User: The target is the Fe/S biogenesis protein NfuA from Porphyromonas macacae.

Target sequence: MSFTFDSVKEVLERQVQPRLAQHGGGVKLCDVSEEGEVRISFTGHCCTCPAQEATLNSMVSETLKNAFPQESLTLIAVNTVDDDLWNMAKTILQHKTEV

Starting minibinder: SSPTDIELQKVVDKVLDLLDEYEDVKAKIKAKGGLPSKKDRAELKKILKKIIKTLEDNIDILSDDEKMLLKKFKKFEAQQ

Here is the predicted structure of the unmutated complex.
Amino acid sequence: MSFTFDSVKEVLERQVQPRLAQHGGGVKLCDVSEEGEVRISFTGHCCTCPAQEATLNSMVSETLKNAFPQESLTLIAVNTVDDDLWNMAKTILQHKTEV
Amino acid sequence: SSPTDIELQKVVDKVLDLLDEYEDVKAKIKAKGGLPSKKDRAELKKILKKIIKTLEDNIDILSDDEKMLLKKFKKFEAQQ
């Protein structure tokens, strides 16, 4: 399986998302770099407990390493997705300009 | 409006322009296909640093919401 944004997204959707959905949570793929960095964001009930997050990070990392065994990948959990941050920023900043 | 409102509007306009620039560069990188290179990521990071500096240089006139945005941009930068 080639290492691409779409293939990583498919692995997450097929092998990770169903497990998270059982508990009211989800995962979003934020970025995949040429250097093998995979940035994800946990959503819903999965992002509320630091101890649970550590367990989820380990599970996702193992799943990705099993799917891409020839890649030197590193999983990085992030709290903010750039699209969400950009939308929030524009909302806040454009609201202030109305005053 | 007050002089502070005028100064804040200049800051807001600059940040909005930088947000659009970031999106435009990201779209160009995505259109090339493949995974973003180290150079591509450095270009995006440079724009992000300009957003952060613009807000930091003017922190005394920012609202609480805008200060919260600055914190979120800094956290986002650290994750890049």

Advisor: All structures and outcomes here come from a prediction model rather than measurement, so real binding may differ.

User: With the starting design as the incumbent, what does K72R do?

Advisor: It is predicted to be neutral, so the incumbent stays. Binder Lys72, in helix 3, lies against target Leu85 and Met88. Arginine keeps those contacts, probably because it offers a similar long aliphatic stem.

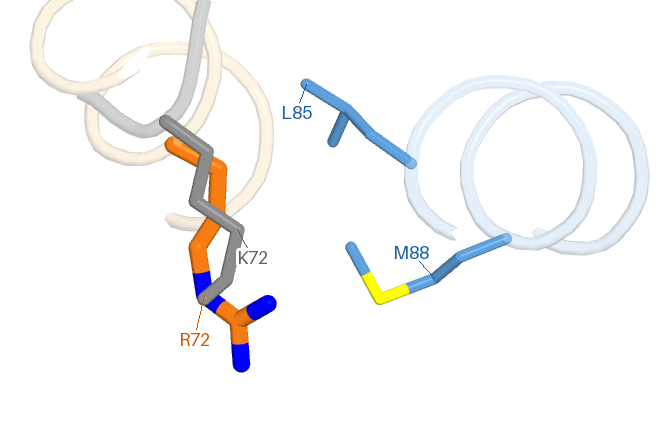
K72R beside target Leu85 and Met88, with the old side chain gray, the new one orange and target residues blue. In every panel, a dashed line is a polar contact in that particular model; the description keeps to bonds found in a majority of the models.

User: What about L69Q, in the same helix?

Advisor: The variant is predicted to bind far worse and is dropped. Binder Leu69 nestles among target Met88, Ala89, Ile92 and Leu93. With glutamine the model finds no reliable binding arrangement, suggesting that this hydrophobic patch accommodates a polar amide poorly.

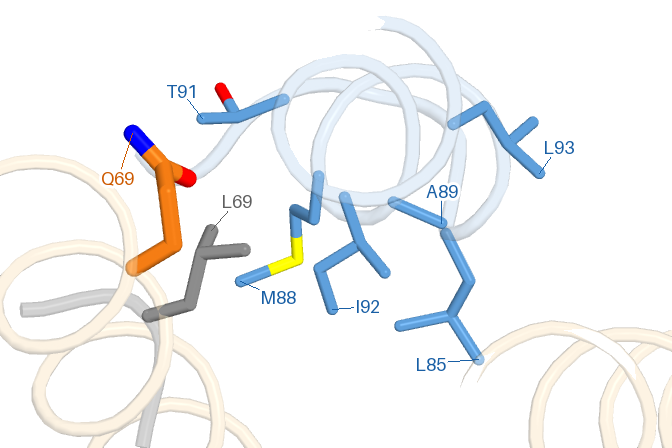
L69Q with target Met88, Ala89, Ile92 and Leu93.

User: And E66Q with Q79E?

Advisor: Predicted binding hardly changes, and neither is kept. In helix 3, binder residue 66 only grazes target Ile92 and Leu93 either way. Gln79's backbone hydrogen bond to target Arg39 and its contact with Val78 vanish with glutamate. The binder also shifts, and its Leu35 leaves target Phe3, Thr4 and Val32. These losses don't explain the even result.

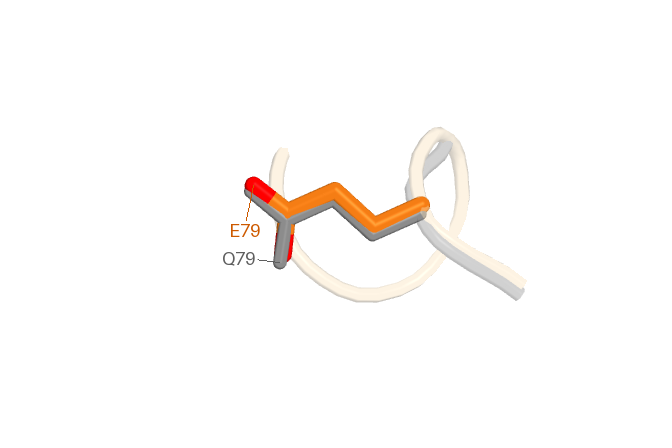
Q79E, with the old binder laid onto the new pose and no target residue near enough to draw.

User: How do I51W and E66L fare together?

Advisor: They are expected to reduce affinity and are discarded. Binder Ile51, in helix 2, just brushes target Trp86, while Glu66 skirts target Ile92, Leu93 and Lys96. The variant's placement is uncertain. A bulky tryptophan might crowd its surroundings, but this pair alone cannot assign blame.

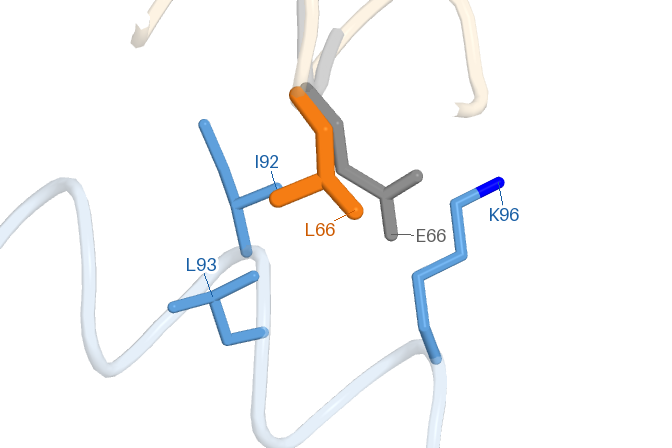
E66L near target Ile92, Leu93 and Lys96, with the variant laid onto the earlier design's pose.

User: What happens with L19V and K38Y?

Advisor: The result is a predicted loss, so the incumbent holds. Binder Leu19, in helix 1, rests on target Trp86 and Lys90, and its backbone hydrogen-bonds to Trp86. Lys38, in helix 2, scarcely reaches target Glu35. The variant has no dependable docking position. Valine, shorter and less suited to helices, may undermine the Trp86 contact, though the tyrosine could contribute.

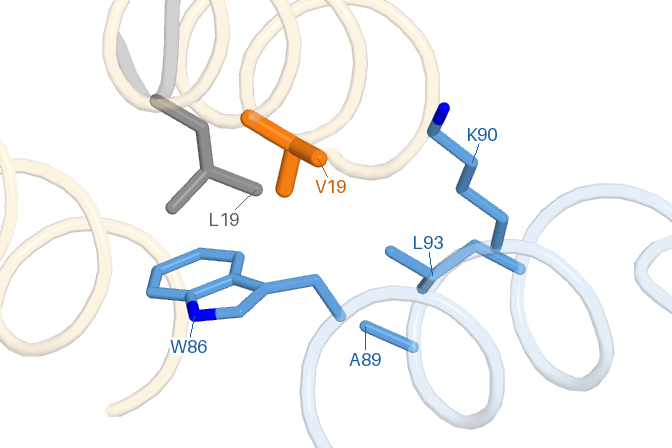
L19V with target Trp86, Ala89, Lys90 and Leu93.

User: And E23Q plus K38P?

Advisor: This pair is predicted to be neutral and is not adopted. In helix 1, binder Gln23 keeps glutamate's contact with target Trp86 but forfeits the salt bridge to Lys90. Pro38 gives up a marginal touch on target Glu35. Neither lost interaction appears essential.

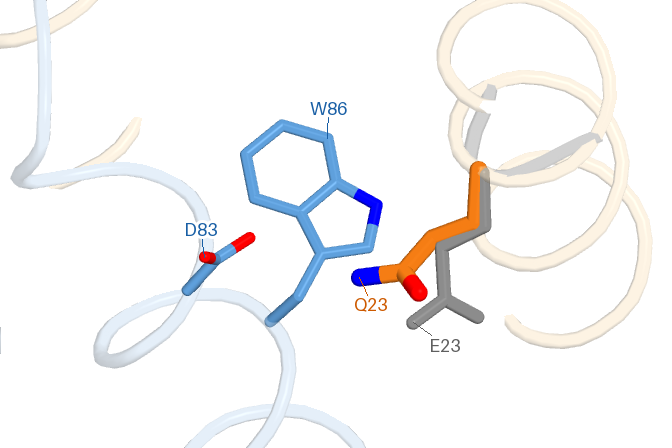
E23Q near target Asp83 and Trp86, with the old binder laid onto the new pose.

User: What about Y22F with L69E?

Advisor: The modelled interaction gets much weaker, and both are rejected. Binder Tyr22, in helix 1, leans on target Trp86, and Leu69 covers the hydrophobic patch around target Ala89. The variant cannot be placed with confidence. Given L69Q, burying a charge at 69 is the likelier cause, but the effect of removing tyrosine's hydroxyl is not isolated.

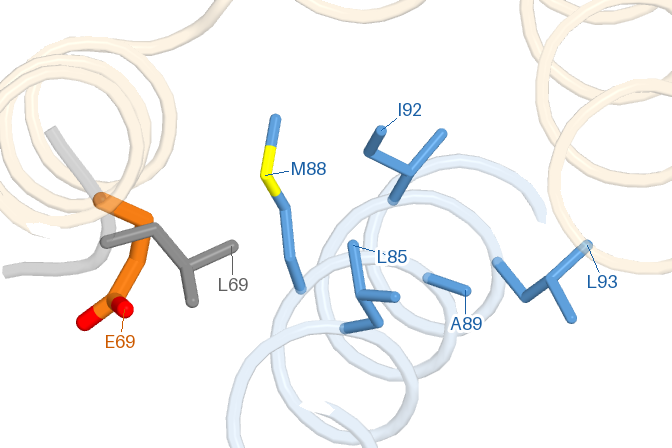
L69E with target Met88, Ala89, Ile92 and Leu93.

User: What does V12Q do?

Advisor: Expected affinity stays about level, as does the incumbent's sequence. Binder Val12, in helix 1, touches target Leu93. Glutamine retains that contact and also reaches Lys96, so this site is probably exposed enough to accept a polar group.

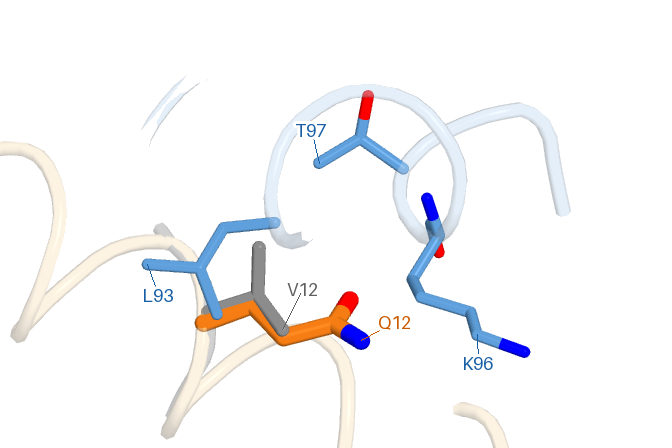
V12Q with target Leu93, Lys96 and Thr97.

User: And E23V?

Advisor: It is predicted to be neutral and is left aside. Binder Val23 loses the salt bridge to target Lys90 and only skims Trp86, while binder Leu69 slips off target Met88 and Ile92. Again, the salt bridge looks dispensable.

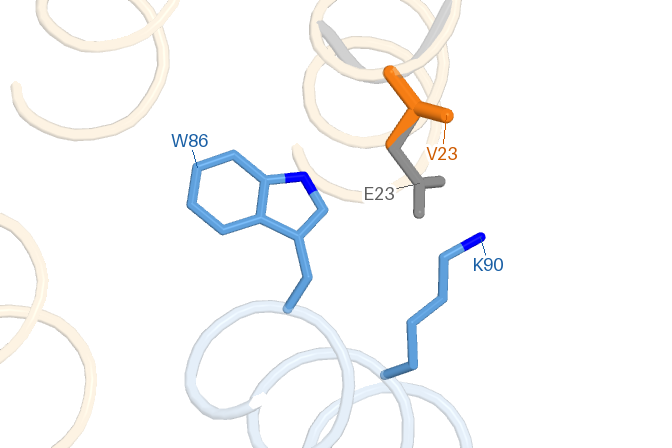
E23V with target Trp86 and Lys90.

User: How about E66D?

Advisor: The variant is predicted to bind about as well as the incumbent, which stays. Where binder Glu66 made only glancing contacts, aspartate forms a salt bridge with target Lys96, and binder Ser63 gains a hydrogen bond to that lysine. Such bonds may add little where water competes for them.

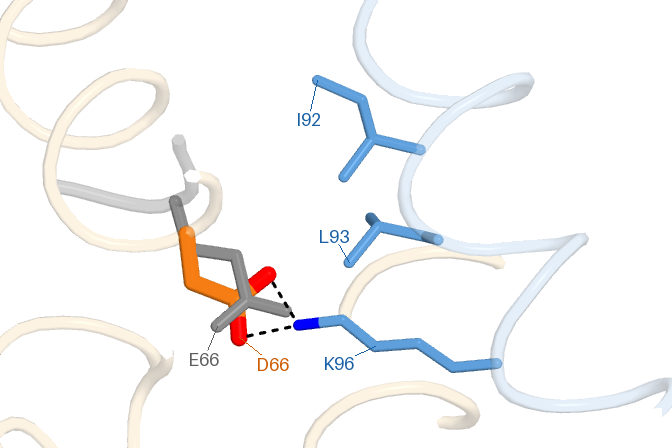
E66D with target Ile92, Leu93 and Lys96.

User: What comes of L35S and F73Y?

Advisor: A large predicted loss rules the pair out. Binder Leu35, in a loop, sits against target Phe3, Thr4 and the stretch from Val32 to Glu34. Phe73, in helix 3, meets target Leu85, Trp86 and Ala89. No trustworthy complex emerges for the variant. Serine removes hydrophobic bulk and tyrosine may bury a hydroxyl, so either could be responsible.

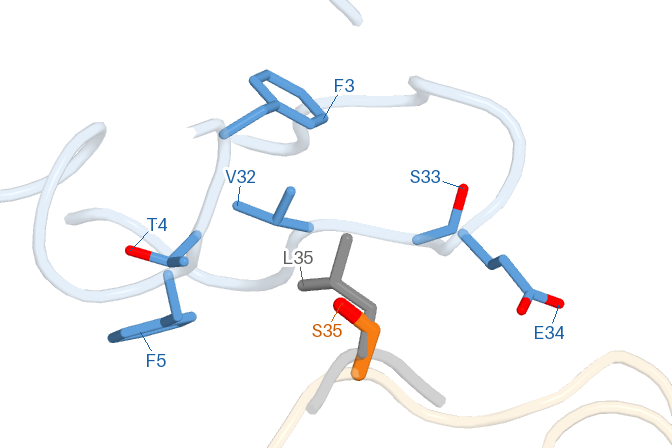
L35S near target Phe3, Thr4, Val32 and Glu34, with the variant laid onto the earlier design's pose.

User: What if E23Q and E66L are combined?

Advisor: Modelled binding is essentially unchanged, and the incumbent remains. Binder Gln23 again keeps target Trp86 without the Lys90 salt bridge, while Leu66 settles against target Leu93 and Lys96. Binder Ser63 and Asp65 gain polar links to Lys96, but binder Leu16 loses target Lys90 and Gln94. Since Leu66 is tolerated here, I51W becomes the likelier cause of the earlier predicted loss.

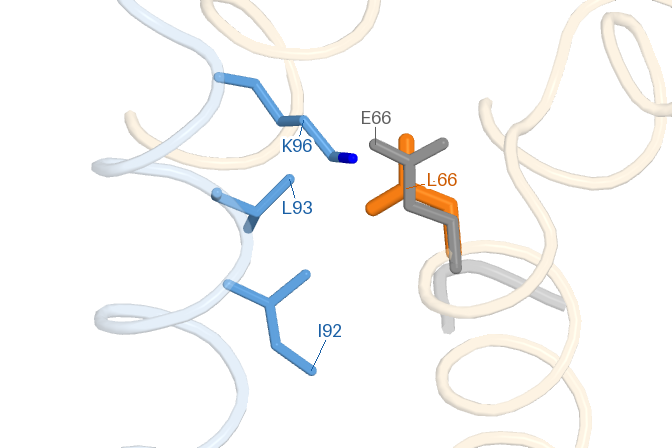
E66L with target Ile92, Leu93 and Lys96.

User: And L44K with Q79E?

Advisor: This variant is predicted to bind far better and becomes the incumbent. Binder Glu79 preserves the contacts with target Arg39 and Val78, and adds hydrogen bonds to target Asn79 and to the backbone of Asn79 and Thr80. A carboxylate is a good acceptor for such amide groups. Binder Ser63 also bonds to target Lys96.

Binder residue 44, in helix 2, has no lasting target contact as leucine or lysine. Yet Q79E brought no predicted gain alongside E66Q, so Lys44 may help indirectly, and neither substitution earns sole credit.

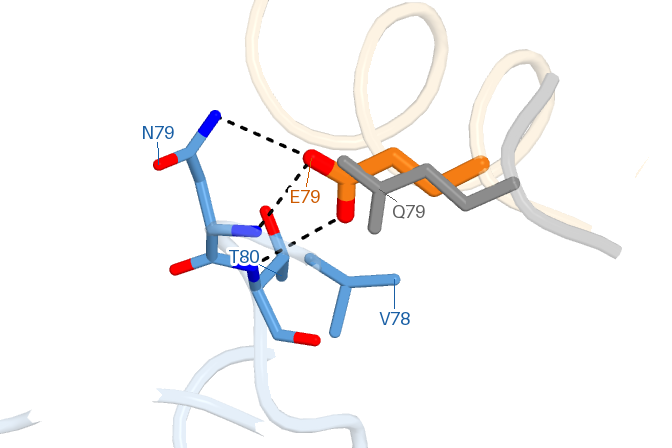
Q79E with target Val78, Asn79 and Thr80.

User: On that background, what does Q80R do?

Advisor: It is predicted to be deleterious and is not retained. The binder's terminal residue trades a backbone hydrogen bond with target Arg39 for a bond to the backbone of target Thr80. Meanwhile binder Phe76 loses contact with Thr80, and binder Glu79 loses some of its new hydrogen bonds. Arginine seems to disturb its neighbors more than it contributes.

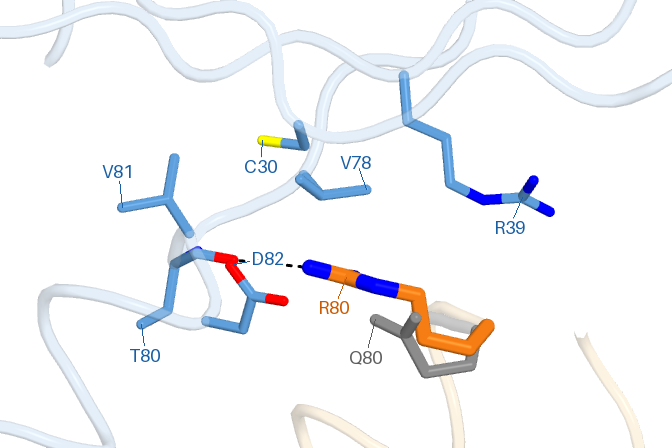
Q80R with target Arg39, Val78, Thr80 and Asp82.

User: What about F76W?

Advisor: It is expected to reduce affinity sharply, so phenylalanine stays. In helix 3, either ring touches target Thr80, Asp82, Leu85 and Trp86. With tryptophan, however, binder Leu19 loses its backbone bond to Trp86, Leu69 leaves target Met88, and Glu79 loses a bond to target Asn79. The larger ring probably pushes the surrounding interface out of fit.

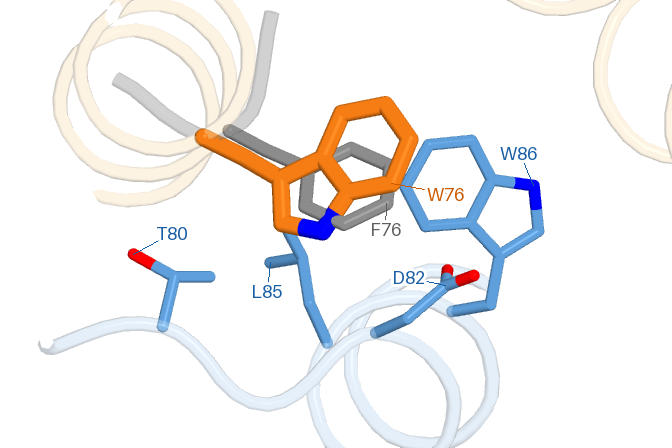
F76W with target Thr80, Asp82, Leu85 and Trp86.

User: And E23D together with E79L?

Advisor: The modelled interaction becomes far weaker, and the pair is dropped. Binder Asp23 keeps the salt bridge to target Lys90 and hydrogen-bonds to Trp86 instead of resting on it. Leu79 retains target Arg39 and Val78 but loses the bonds to Asn79 and Thr80. Position 23 has been forgiving, which points toward E79L without isolating it.

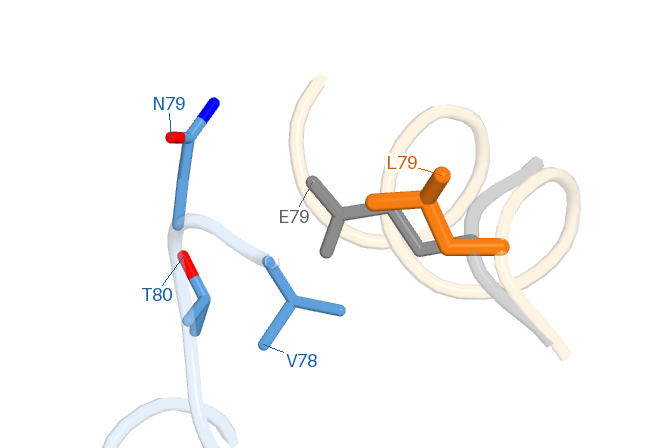
E79L with target Val78, Asn79 and Thr80.

User: How do V12I and E79Y do?

Advisor: They are predicted to bind worse than the incumbent, which stands. Binder Ile12 touches target Leu93 just as valine does. Tyr79 lies against target Val78 and Asn79 but lacks glutamate's hydrogen bonds to Asn79 and Thr80, and binder Phe76 and Asp65 lose target Thr80 and Ile92, respectively. The missing carboxylate is the more plausible cause, although both positions change.

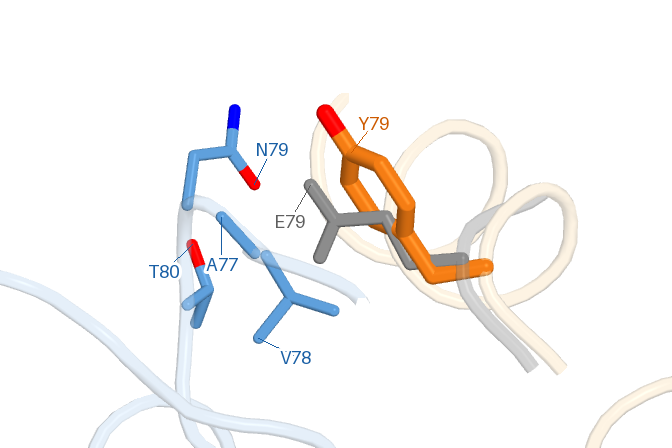
E79Y with target Val78, Asn79 and Thr80.

User: What does P36S do?

Advisor: It is predicted to be beneficial and joins the incumbent. Binder Pro36, in the loop before helix 2, makes a backbone hydrogen bond with target Glu34. Serine keeps it, bonds to target Asp31, and pairs backbone to backbone with Val32. Unlike proline, it has a backbone NH and a hydroxyl, which likely suit this exposed strand.

Elsewhere, binder Tyr22 gains a hydrogen bond to target Asp82 and Ile51 closes on target Trp86, though some contacts lapse, including binder Glu79's with target Arg39.

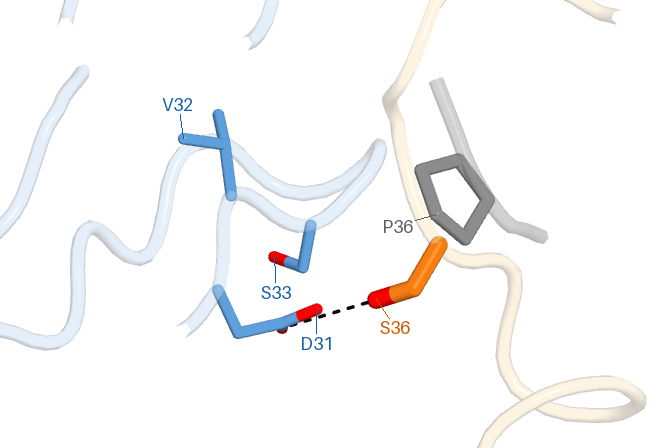
P36S with target Asp31, Val32 and Ser33.

User: Which design is best overall?

Advisor: The one carrying P36S, L44K and Q79E, which is predicted to bind far better than the start and has a confidently modelled interface.

Final sequence: SSPTDIELQKVVDKVLDLLDEYEDVKAKIKAKGGLSSKKDRAEKKKILKKIIKTLEDNIDILSDDEKMLLKKFKKFEAEQ

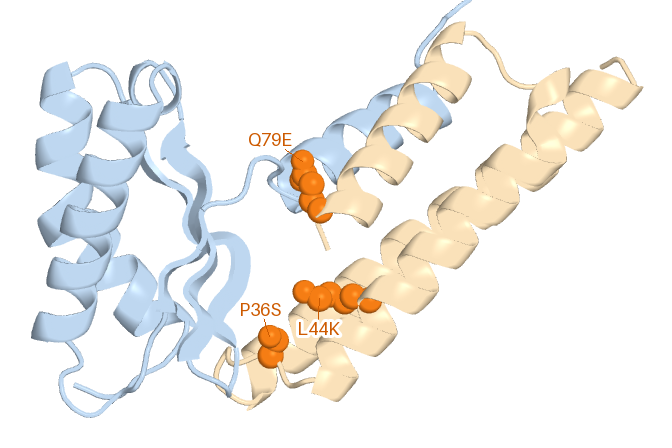
The final complex, with the target pale blue, the binder pale orange and side chains that differ from the start as orange spheres.

User: What does this target want from a binder?

Advisor: The predictions favor close hydrophobic cover of the target helix bearing Leu85, Trp86, Ala89, Ile92 and Leu93. Binder Leu69 is the clearest requirement, along with a phenylalanine-sized ring at 76. Leu19 and Phe73 also line this face, and Leu35 covers the patch around target Phe3. These leucines and Phe73 look worth keeping, though 19, 35 and 73 change only in paired variants.

Beside that core, the predictions favor hydrogen-bonding residues: serine at binder position 36 for the strand at target Asp31 and Val32, and glutamate at 79, accompanied by Lys44, for target Asn79 and Thr80. Binder positions 12, 23 and 66 appear tolerant, and 72 accepts lysine or arginine.

They disfavor polar or charged residues at binder position 69, tryptophan at 76 and probably 51, arginine at 80, and probably leucine or tyrosine at 79.